User: I have a nanobody designed against a Sel1 repeat family protein from Vibrio astriarenae.

Target: MMKLRLLSLFVIAVLCRDVQAESIEATDWFEKGMEARYYLRDEQALENFEKAAKLGHVQAQFEVAKLLLYRELNQGEPHTQSLYWFTAAAEAQHAEAQYELALFYMDEYDNPDAPMLVRKWMAAAASNQHERAQIWIDNNSQIE

Starting nanobody: EVQLVESGGGLVQAGGSLRLSCVASGIDISKNAMAWYRQPPGNERDWVATIIFELISYADSVKGRFTVSRDNAKNTLYLQMNSLEPEDTATYYCWDALNDIWGQGTLVTVSS

The two are predicted to dock like this:
Amino acid sequence: MMKLRLLSLFVIAVLCRDVQAESIEATDWFEKGMEARYYLRDEQALENFEKAAKLGHVQAQFEVAKLLLYRELNQGEPHTQSLYWFTAAAEAQHAEAQYELALFYMDEYDNPDAPMLVRKWMAAAASNQHERAQIWIDNNSQIE
Amino acid sequence: EVQLVESGGGLVQAGGSLRLSCVASGIDISKNAMAWYRQPPGNERDWVATIIFELISYADSVKGRFTVSRDNAKNTLYLQMNSLEPEDTATYYCWDALNDIWGQGTLVTVSS
């Protein structure tokens, strides 16, 4: 009885430690990214956020996307890297990332799917309590 | 290990067509952010086209002439180049934007 319960607790603790270790590692990288951002060390912030983002940390994915967008705009580069991370965060239910994707598709004049994608991501952001997305939905559902 | 191998470059007359291929290994291109870039002789690298999931976008200079596609079964990205102009002469590169990995490039020369 006691040995079986100790083994069961050990197995549960090992499984929880493995999941918590991955989450702890992602959180540690995210916090290092936040510290670097606070001190305006953009390259260091990007490096640390990228490590957290690749581990699935959703807020880090959004922070990576923003930093890459800023760099792409300054360098006159396309949004290849930033849109990847905005999409990853948006798929993970990040409301501001969903809103940013919708805004991107609004500017995709040559994409015949853009109107549908704008509505999709605005609705998603609104369902996640994004205020500007809800305003957009309210204004555009009556145009239907 | 991520590797990208471009092919399909060569010499072509103005107005002609070429299709470039980028064979990927170590990644799934359908779940990645991929791009085509080109470097004209003696100049900086220029963006040509991007594909992220279902999003495809093009530089203004190639819109309507170039088409990006992919074959997921072959893990291969394509660049179909039509109505080629001498200004399209460059080494063309495939880029894995997520891992920051470049192919070795394939040379396209468009003669007048």

How does it sit on the target?

Model: All structures and binding effects here are computed, not measured, and numbering runs sequentially along each chain rather than by an antibody scheme. The nanobody covers a largely helical patch around target Thr80 and Tyr84. Its Ala33 in CDR1, Ile52 and Phe53 in CDR2, and Leu98 in CDR3 surround Tyr84. Its Thr50 hydrogen-bonds to Thr80, while Trp95 and Ala97 meet Thr80 and Gln81. From the framework, Tyr37 hydrogen-bonds to target Glu77, Trp47 rests on Pro78, and Lys63 forms a salt bridge with Asp110. This design is our first reference, the best so far, on which each mutant is built.

User: Is binding preserved in the p.Phe53Met mutant?

Model: No, it's predicted to be reduced. The CDR2 phenylalanine lies against target Tyr84 and Thr87, whereas methionine loses Tyr84 and only grazes Thr87 and Glu91. A flexible chain seems a poor substitute for a flat ring here.

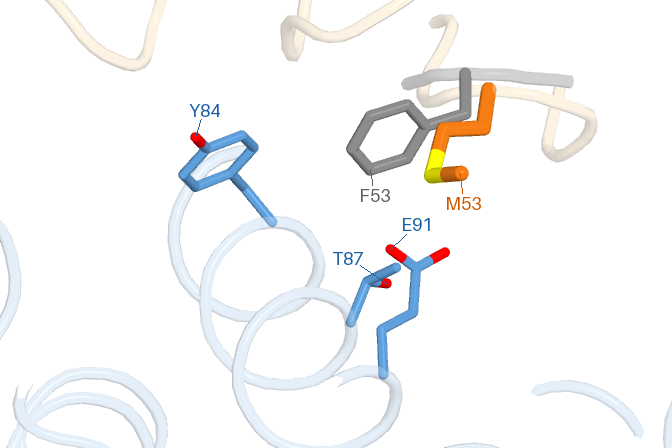
The p.Phe53Met substitution, old side chain in gray and new in orange, with target Tyr84, Thr87 and Glu91 in blue. In every panel, a dashed line is a polar contact in that particular model; a bond that most other predictions lack is treated as absent in the text.

User: Compare p.Ile52Val with the reference: which binds more tightly?

Model: The mutant, by prediction, so it becomes the reference. Valine keeps isoleucine's contacts with target Thr80, Leu83 and Tyr84, and nanobody Leu55 gains one with target Glu108. Removing a carbon may let CDR2 settle more comfortably against the helix.

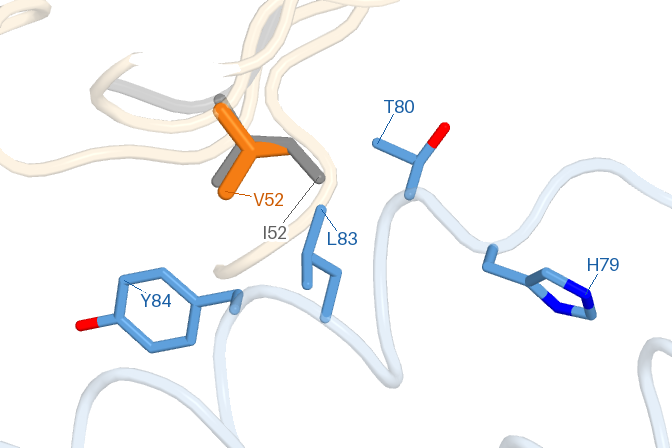
The p.Ile52Val substitution with target His79, Thr80, Leu83 and Tyr84.

User: How does p.Leu98Pro fare?

Model: It's predicted to fare worse. Leucine in CDR3 spans target Tyr84 and Trp85, but proline reaches only Tyr84, and neighboring Ala97 loses touch with target Thr80. Proline's short reach and constrained backbone could both contribute.

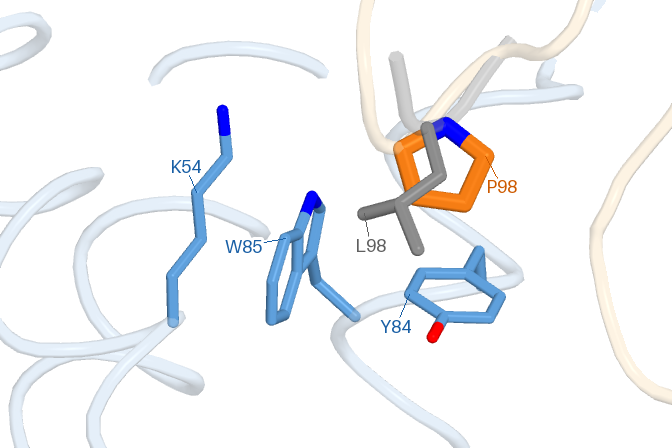
The p.Leu98Pro substitution with target Lys54, Tyr84 and Trp85.

User: Does p.Ala35Ser weaken binding?

Model: Yes, in the model it does. This CDR1 alanine just brushes target Thr80, and serine adds a hydrogen bond to it. That gain doesn't explain the decline, though a hydroxyl pays a price for leaving water that the bond may not recover.

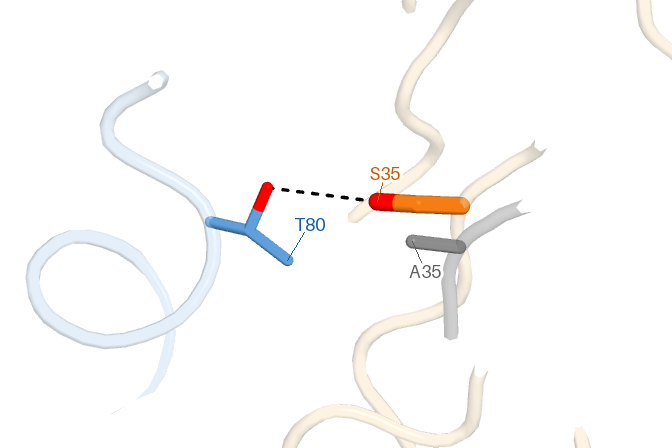
The p.Ala35Ser substitution with target Thr80.

User: Does binding hold up with p.Ala33Leu?

Model: No, it's predicted to fall sharply. In the reference, Ala33 nestles against target Thr80 and Tyr84. With leucine, the model finds no reliable docking arrangement, which suggests too little room for the larger side chain.

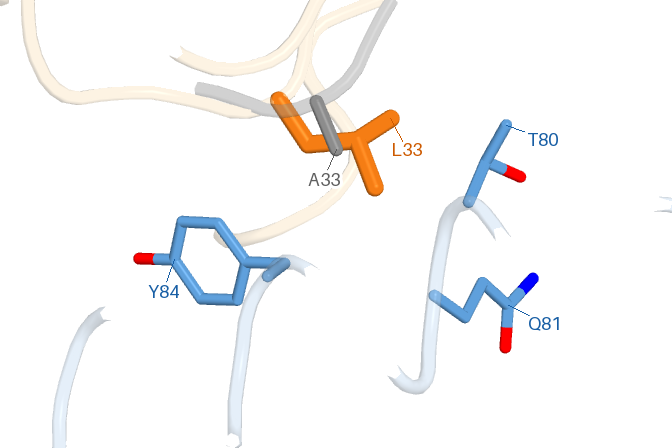
The p.Ala33Leu substitution with target Thr80, Gln81 and Tyr84.

User: Which binds more tightly, p.Leu98Arg or the reference?

Model: The reference is expected to. Arginine still lies against target Tyr84 and adds a hydrogen bond to it, but gives up Trp85. A charged group apparently can't replace leucine's nonpolar fit across the aromatic rings.

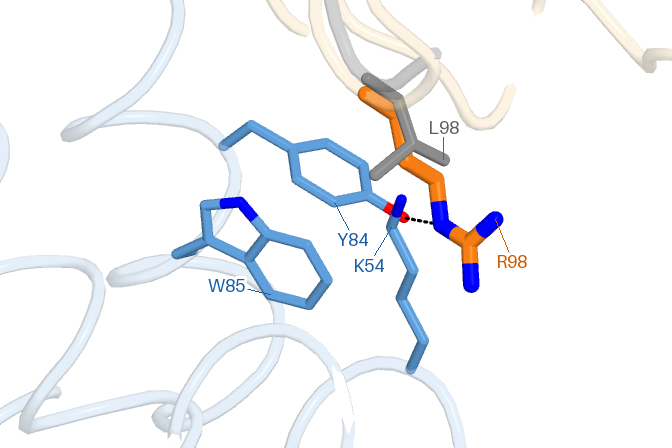
The p.Leu98Arg substitution with target Lys54, Tyr84 and Trp85.

User: How does p.Val52Leu compare with the reference?

Model: It fares worse in the prediction. Leucine keeps target Leu83 and Tyr84 but loses Thr80. Nanobody Leu55 also parts from Leu83 and Glu108, and Ala97 from Thr80. Valine and isoleucine both branch next to the backbone and both touch Thr80, so shape probably matters alongside size.

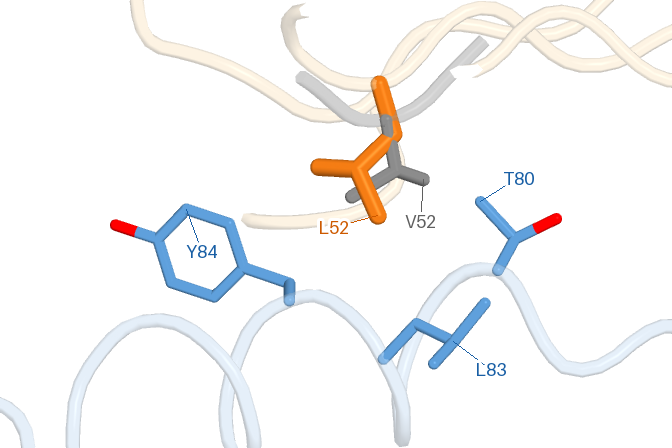
The p.Val52Leu substitution with target Thr80, Leu83 and Tyr84.

User: Does p.Ala35Lys weaken binding?

Model: Yes, the predicted loss is large, and the nanobody can't be placed with confidence. Where alanine only skims target Thr80, lysine would probably force a long, charged chain into a sheltered space. Together with the serine result, this suggests the site prefers something small and nonpolar.

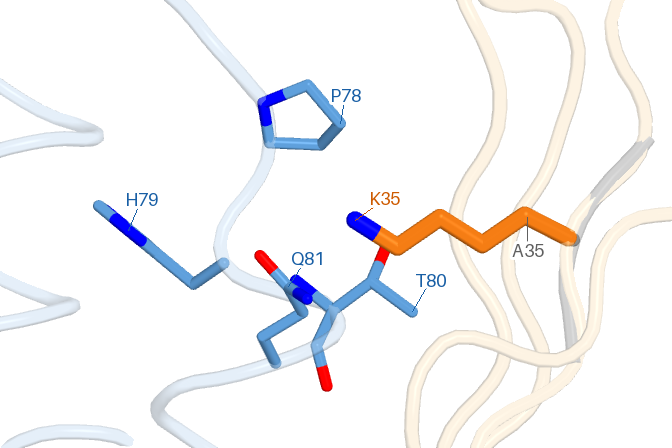
The p.Ala35Lys mutant laid onto the earlier design's pose, with target Pro78, His79, Thr80 and Gln81.

User: Is binding preserved with p.Phe53Asp?

Model: No, modelled binding is reduced. Aspartate keeps target Thr87 but loses Tyr84, and its negative charge sits near that of target Glu91. Nanobody Val52 also loses Thr80, while Glu54 picks up target Leu117. Repulsion may contribute, but the loss shared with methionine is the ring against Tyr84.

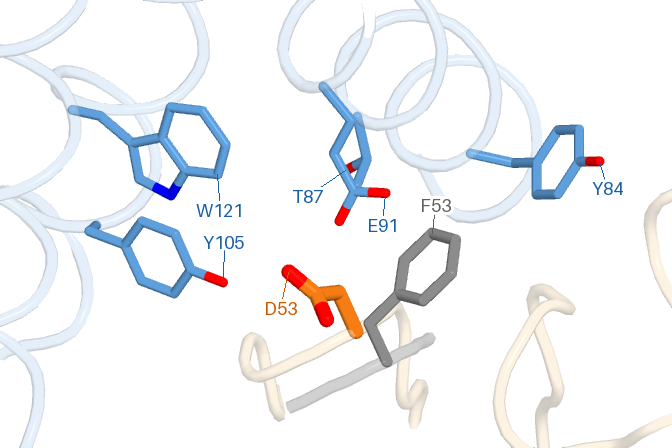
The p.Phe53Asp substitution with target Tyr84, Thr87, Glu91, Tyr105 and Trp121.

User: Between p.Ala33Phe and the reference, which is the tighter binder?

Model: The reference, by a wide predicted margin. The mutant yields no trustworthy complex. An aromatic ring might seem a natural partner for target Tyr84, but the gap alanine fills beside Tyr84 and Thr80 is probably too narrow for one.

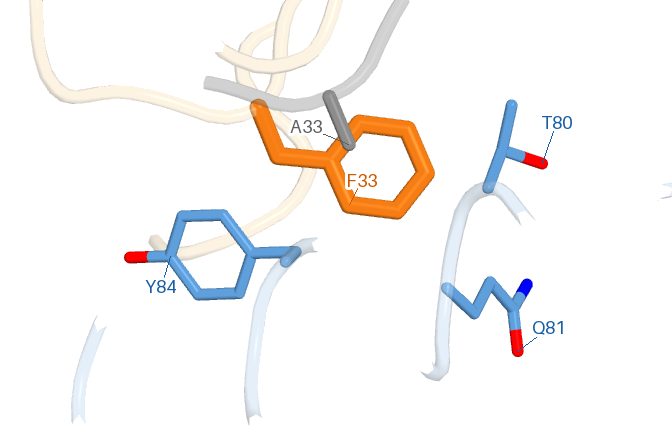
The p.Ala33Phe substitution with target Thr80, Gln81 and Tyr84.

User: Briefly, how does p.Leu98Phe fare?

Model: Far worse, according to the prediction. Phenylalanine keeps leucine's contacts with target Tyr84 and Trp85 and adds Lys54, so the contacts don't account for the drop. The rigid ring may fit awkwardly, but that is conjecture.

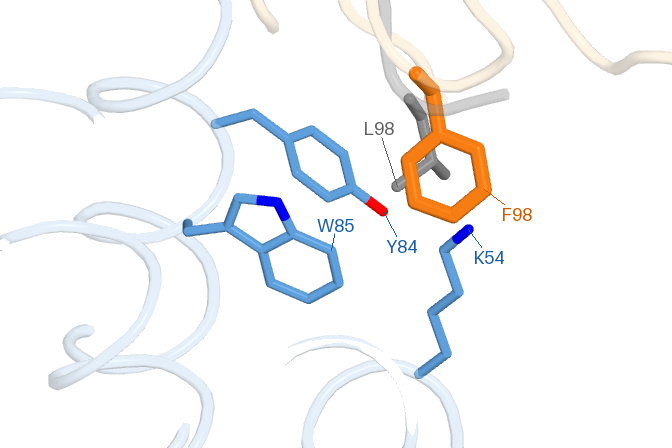
The p.Leu98Phe substitution with target Lys54, Tyr84 and Trp85.

User: Does p.Ala33Ile weaken binding?

Model: Yes, severely in the model, and no dependable binding position emerges. Isoleucine branches differently from leucine, yet it too seems to overfill alanine's space beside target Thr80 and Tyr84.

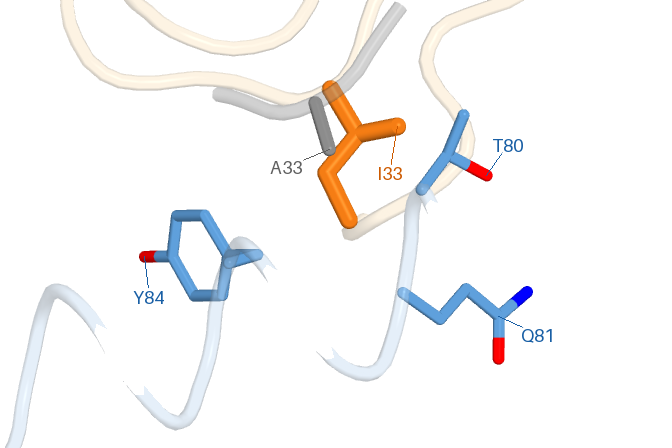
The p.Ala33Ile substitution with target Thr80, Gln81 and Tyr84.

User: Is binding retained in the p.Thr50Ser mutant?

Model: Retained and improved, by prediction, so this becomes the reference, carrying Val52 with it. Serine in CDR2 keeps both the hydrogen bond and the close contact with target Thr80, while nanobody Ala97 loses its contact with that residue. The contacts show no obvious gain, though shedding a methyl group may ease crowding while sparing the hydroxyl.

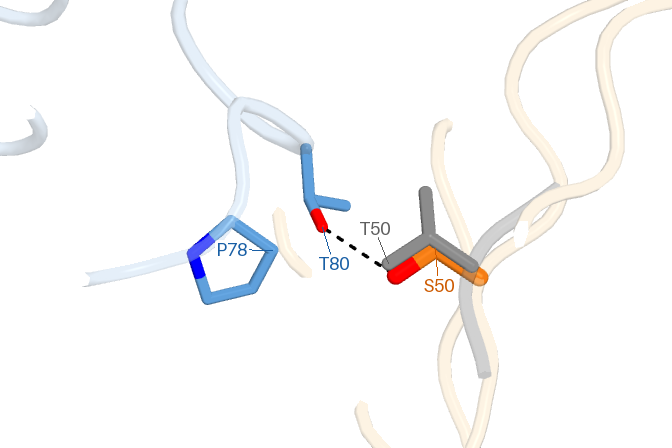
The p.Thr50Ser substitution with target Pro78 and Thr80.

User: Compare p.Leu55Ile with the reference: which binds more tightly?

Model: Neither; their predicted binding looks equivalent, so Leu55 stays. Both CDR2 side chains touch target Leu83 and Tyr105, and isoleucine trades Glu108 for Phe104. The salt bridge from nanobody Lys63 to target Asp110 also disappears. Either the changes offset each other or this part of the interface is forgiving.

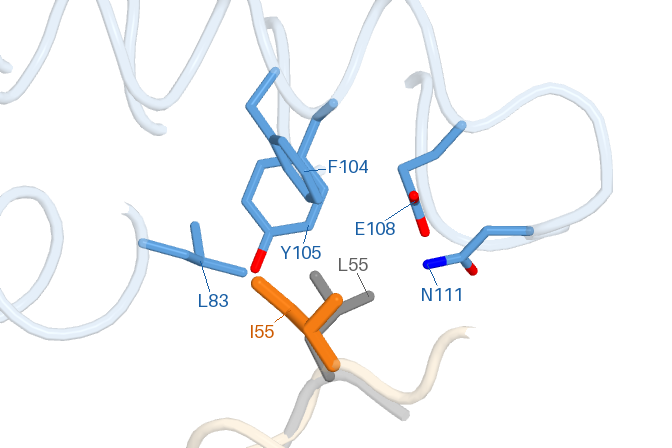
The p.Leu55Ile substitution with target Leu83, Phe104, Tyr105, Glu108 and Asn111.

User: How does p.Ala97Arg fare against the target?

Model: It's predicted to fare much worse, with no convincing bound arrangement. Ala97 in CDR3 hydrogen-bonds to target Gln81 through its backbone. Arginine has the same backbone, so the likelier trouble is fitting its long, charged side chain at such close range.

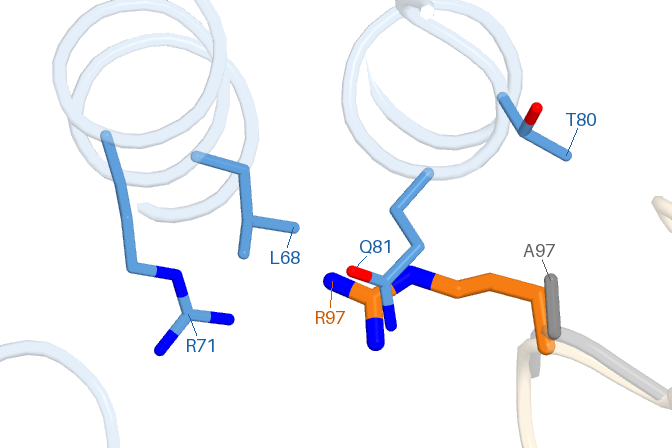
The p.Ala97Arg mutant laid onto the earlier design's pose, with target Leu68, Arg71, Thr80 and Gln81.

User: With Ser50 now in place, does p.Ala33Leu weaken binding?

Model: Yes, the computed loss is again large, and the docking remains uncertain. Ala33 touches target Tyr84 but no longer Thr80 in this reference, yet trimming position 50 apparently hasn't made room for leucine.

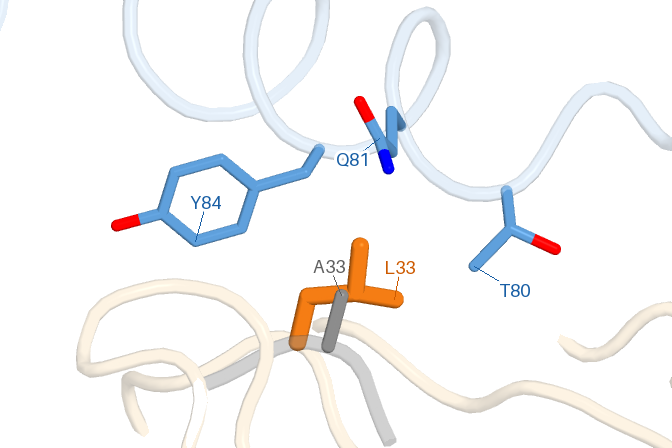
The p.Ala33Leu substitution in the Ser50 design, with target Thr80, Gln81 and Tyr84.

User: Is binding preserved with p.Ala33Pro?

Model: Preserved and improved in the prediction, making this the reference. Proline keeps target Tyr84 and restores contact with Thr80. Its ring folds back onto the backbone, so it probably fills the gap without projecting as far as leucine, isoleucine or phenylalanine. It may also stiffen CDR1.

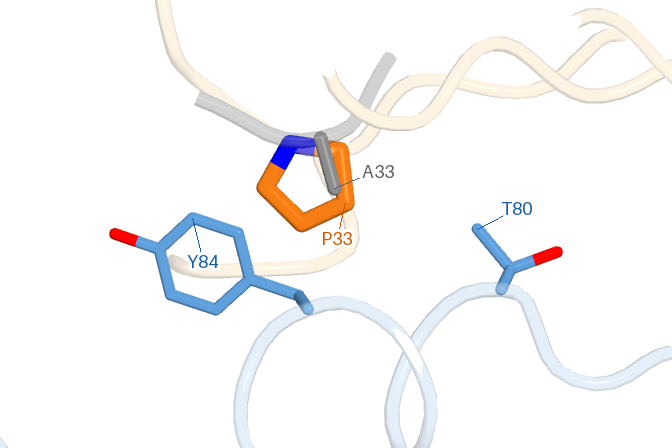
The p.Ala33Pro substitution with target Thr80 and Tyr84.

User: Which design is best overall?

Model: The one combining p.Ile52Val, p.Thr50Ser and p.Ala33Pro. Its predicted binding is far better than the starting design's, and its interface is modelled with confidence.

Final nanobody: EVQLVESGGGLVQAGGSLRLSCVASGIDISKNPMAWYRQPPGNERDWVASIVFELISYADSVKGRFTVSRDNAKNTLYLQMNSLEPEDTATYYCWDALNDIWGQGTLVTVSS

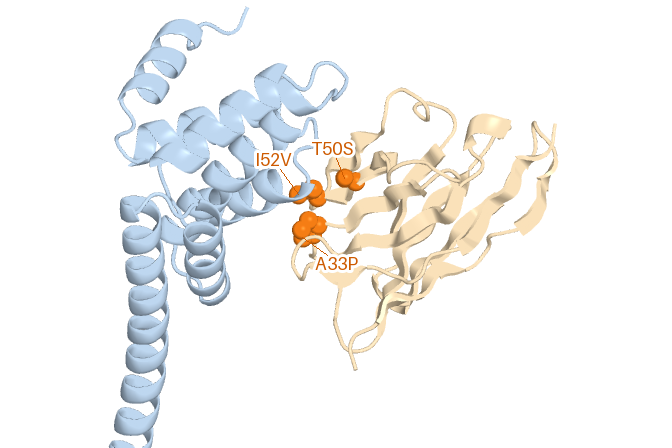
The whole final complex, with the target in pale blue, the nanobody in pale orange and the side chains that differ from the start as orange spheres.

User: So what does this target want from a binder?

Model: The predictions favor a close fit of compact side chains around target Thr80 and Tyr84. On the nanobody, that means proline at 33, alanine at 35, serine at 50 to hydrogen-bond with Thr80, and valine at 52 against Thr80, Leu83 and Tyr84. Alanine suits 97, whose backbone bonds to Gln81.

Around that core, they favor phenylalanine at 53 against Tyr84 and Thr87, and leucine at 98 across Tyr84 and Trp85, where it also meets target Lys54 in the final model. Position 55 accepts leucine or isoleucine beside Leu83. Nanobody Tyr37, Trp47, Lys63 and Trp95 keep their starting partners, but their preferences are untested.

The predictions argue against bulky side chains at 33, long charged ones at 35 or 97, leucine at 52, losing the ring at 53, and proline, arginine or phenylalanine at 98. They also warn against chasing an extra hydrogen bond or contact for its own sake, since on this surface fit appears to matter more.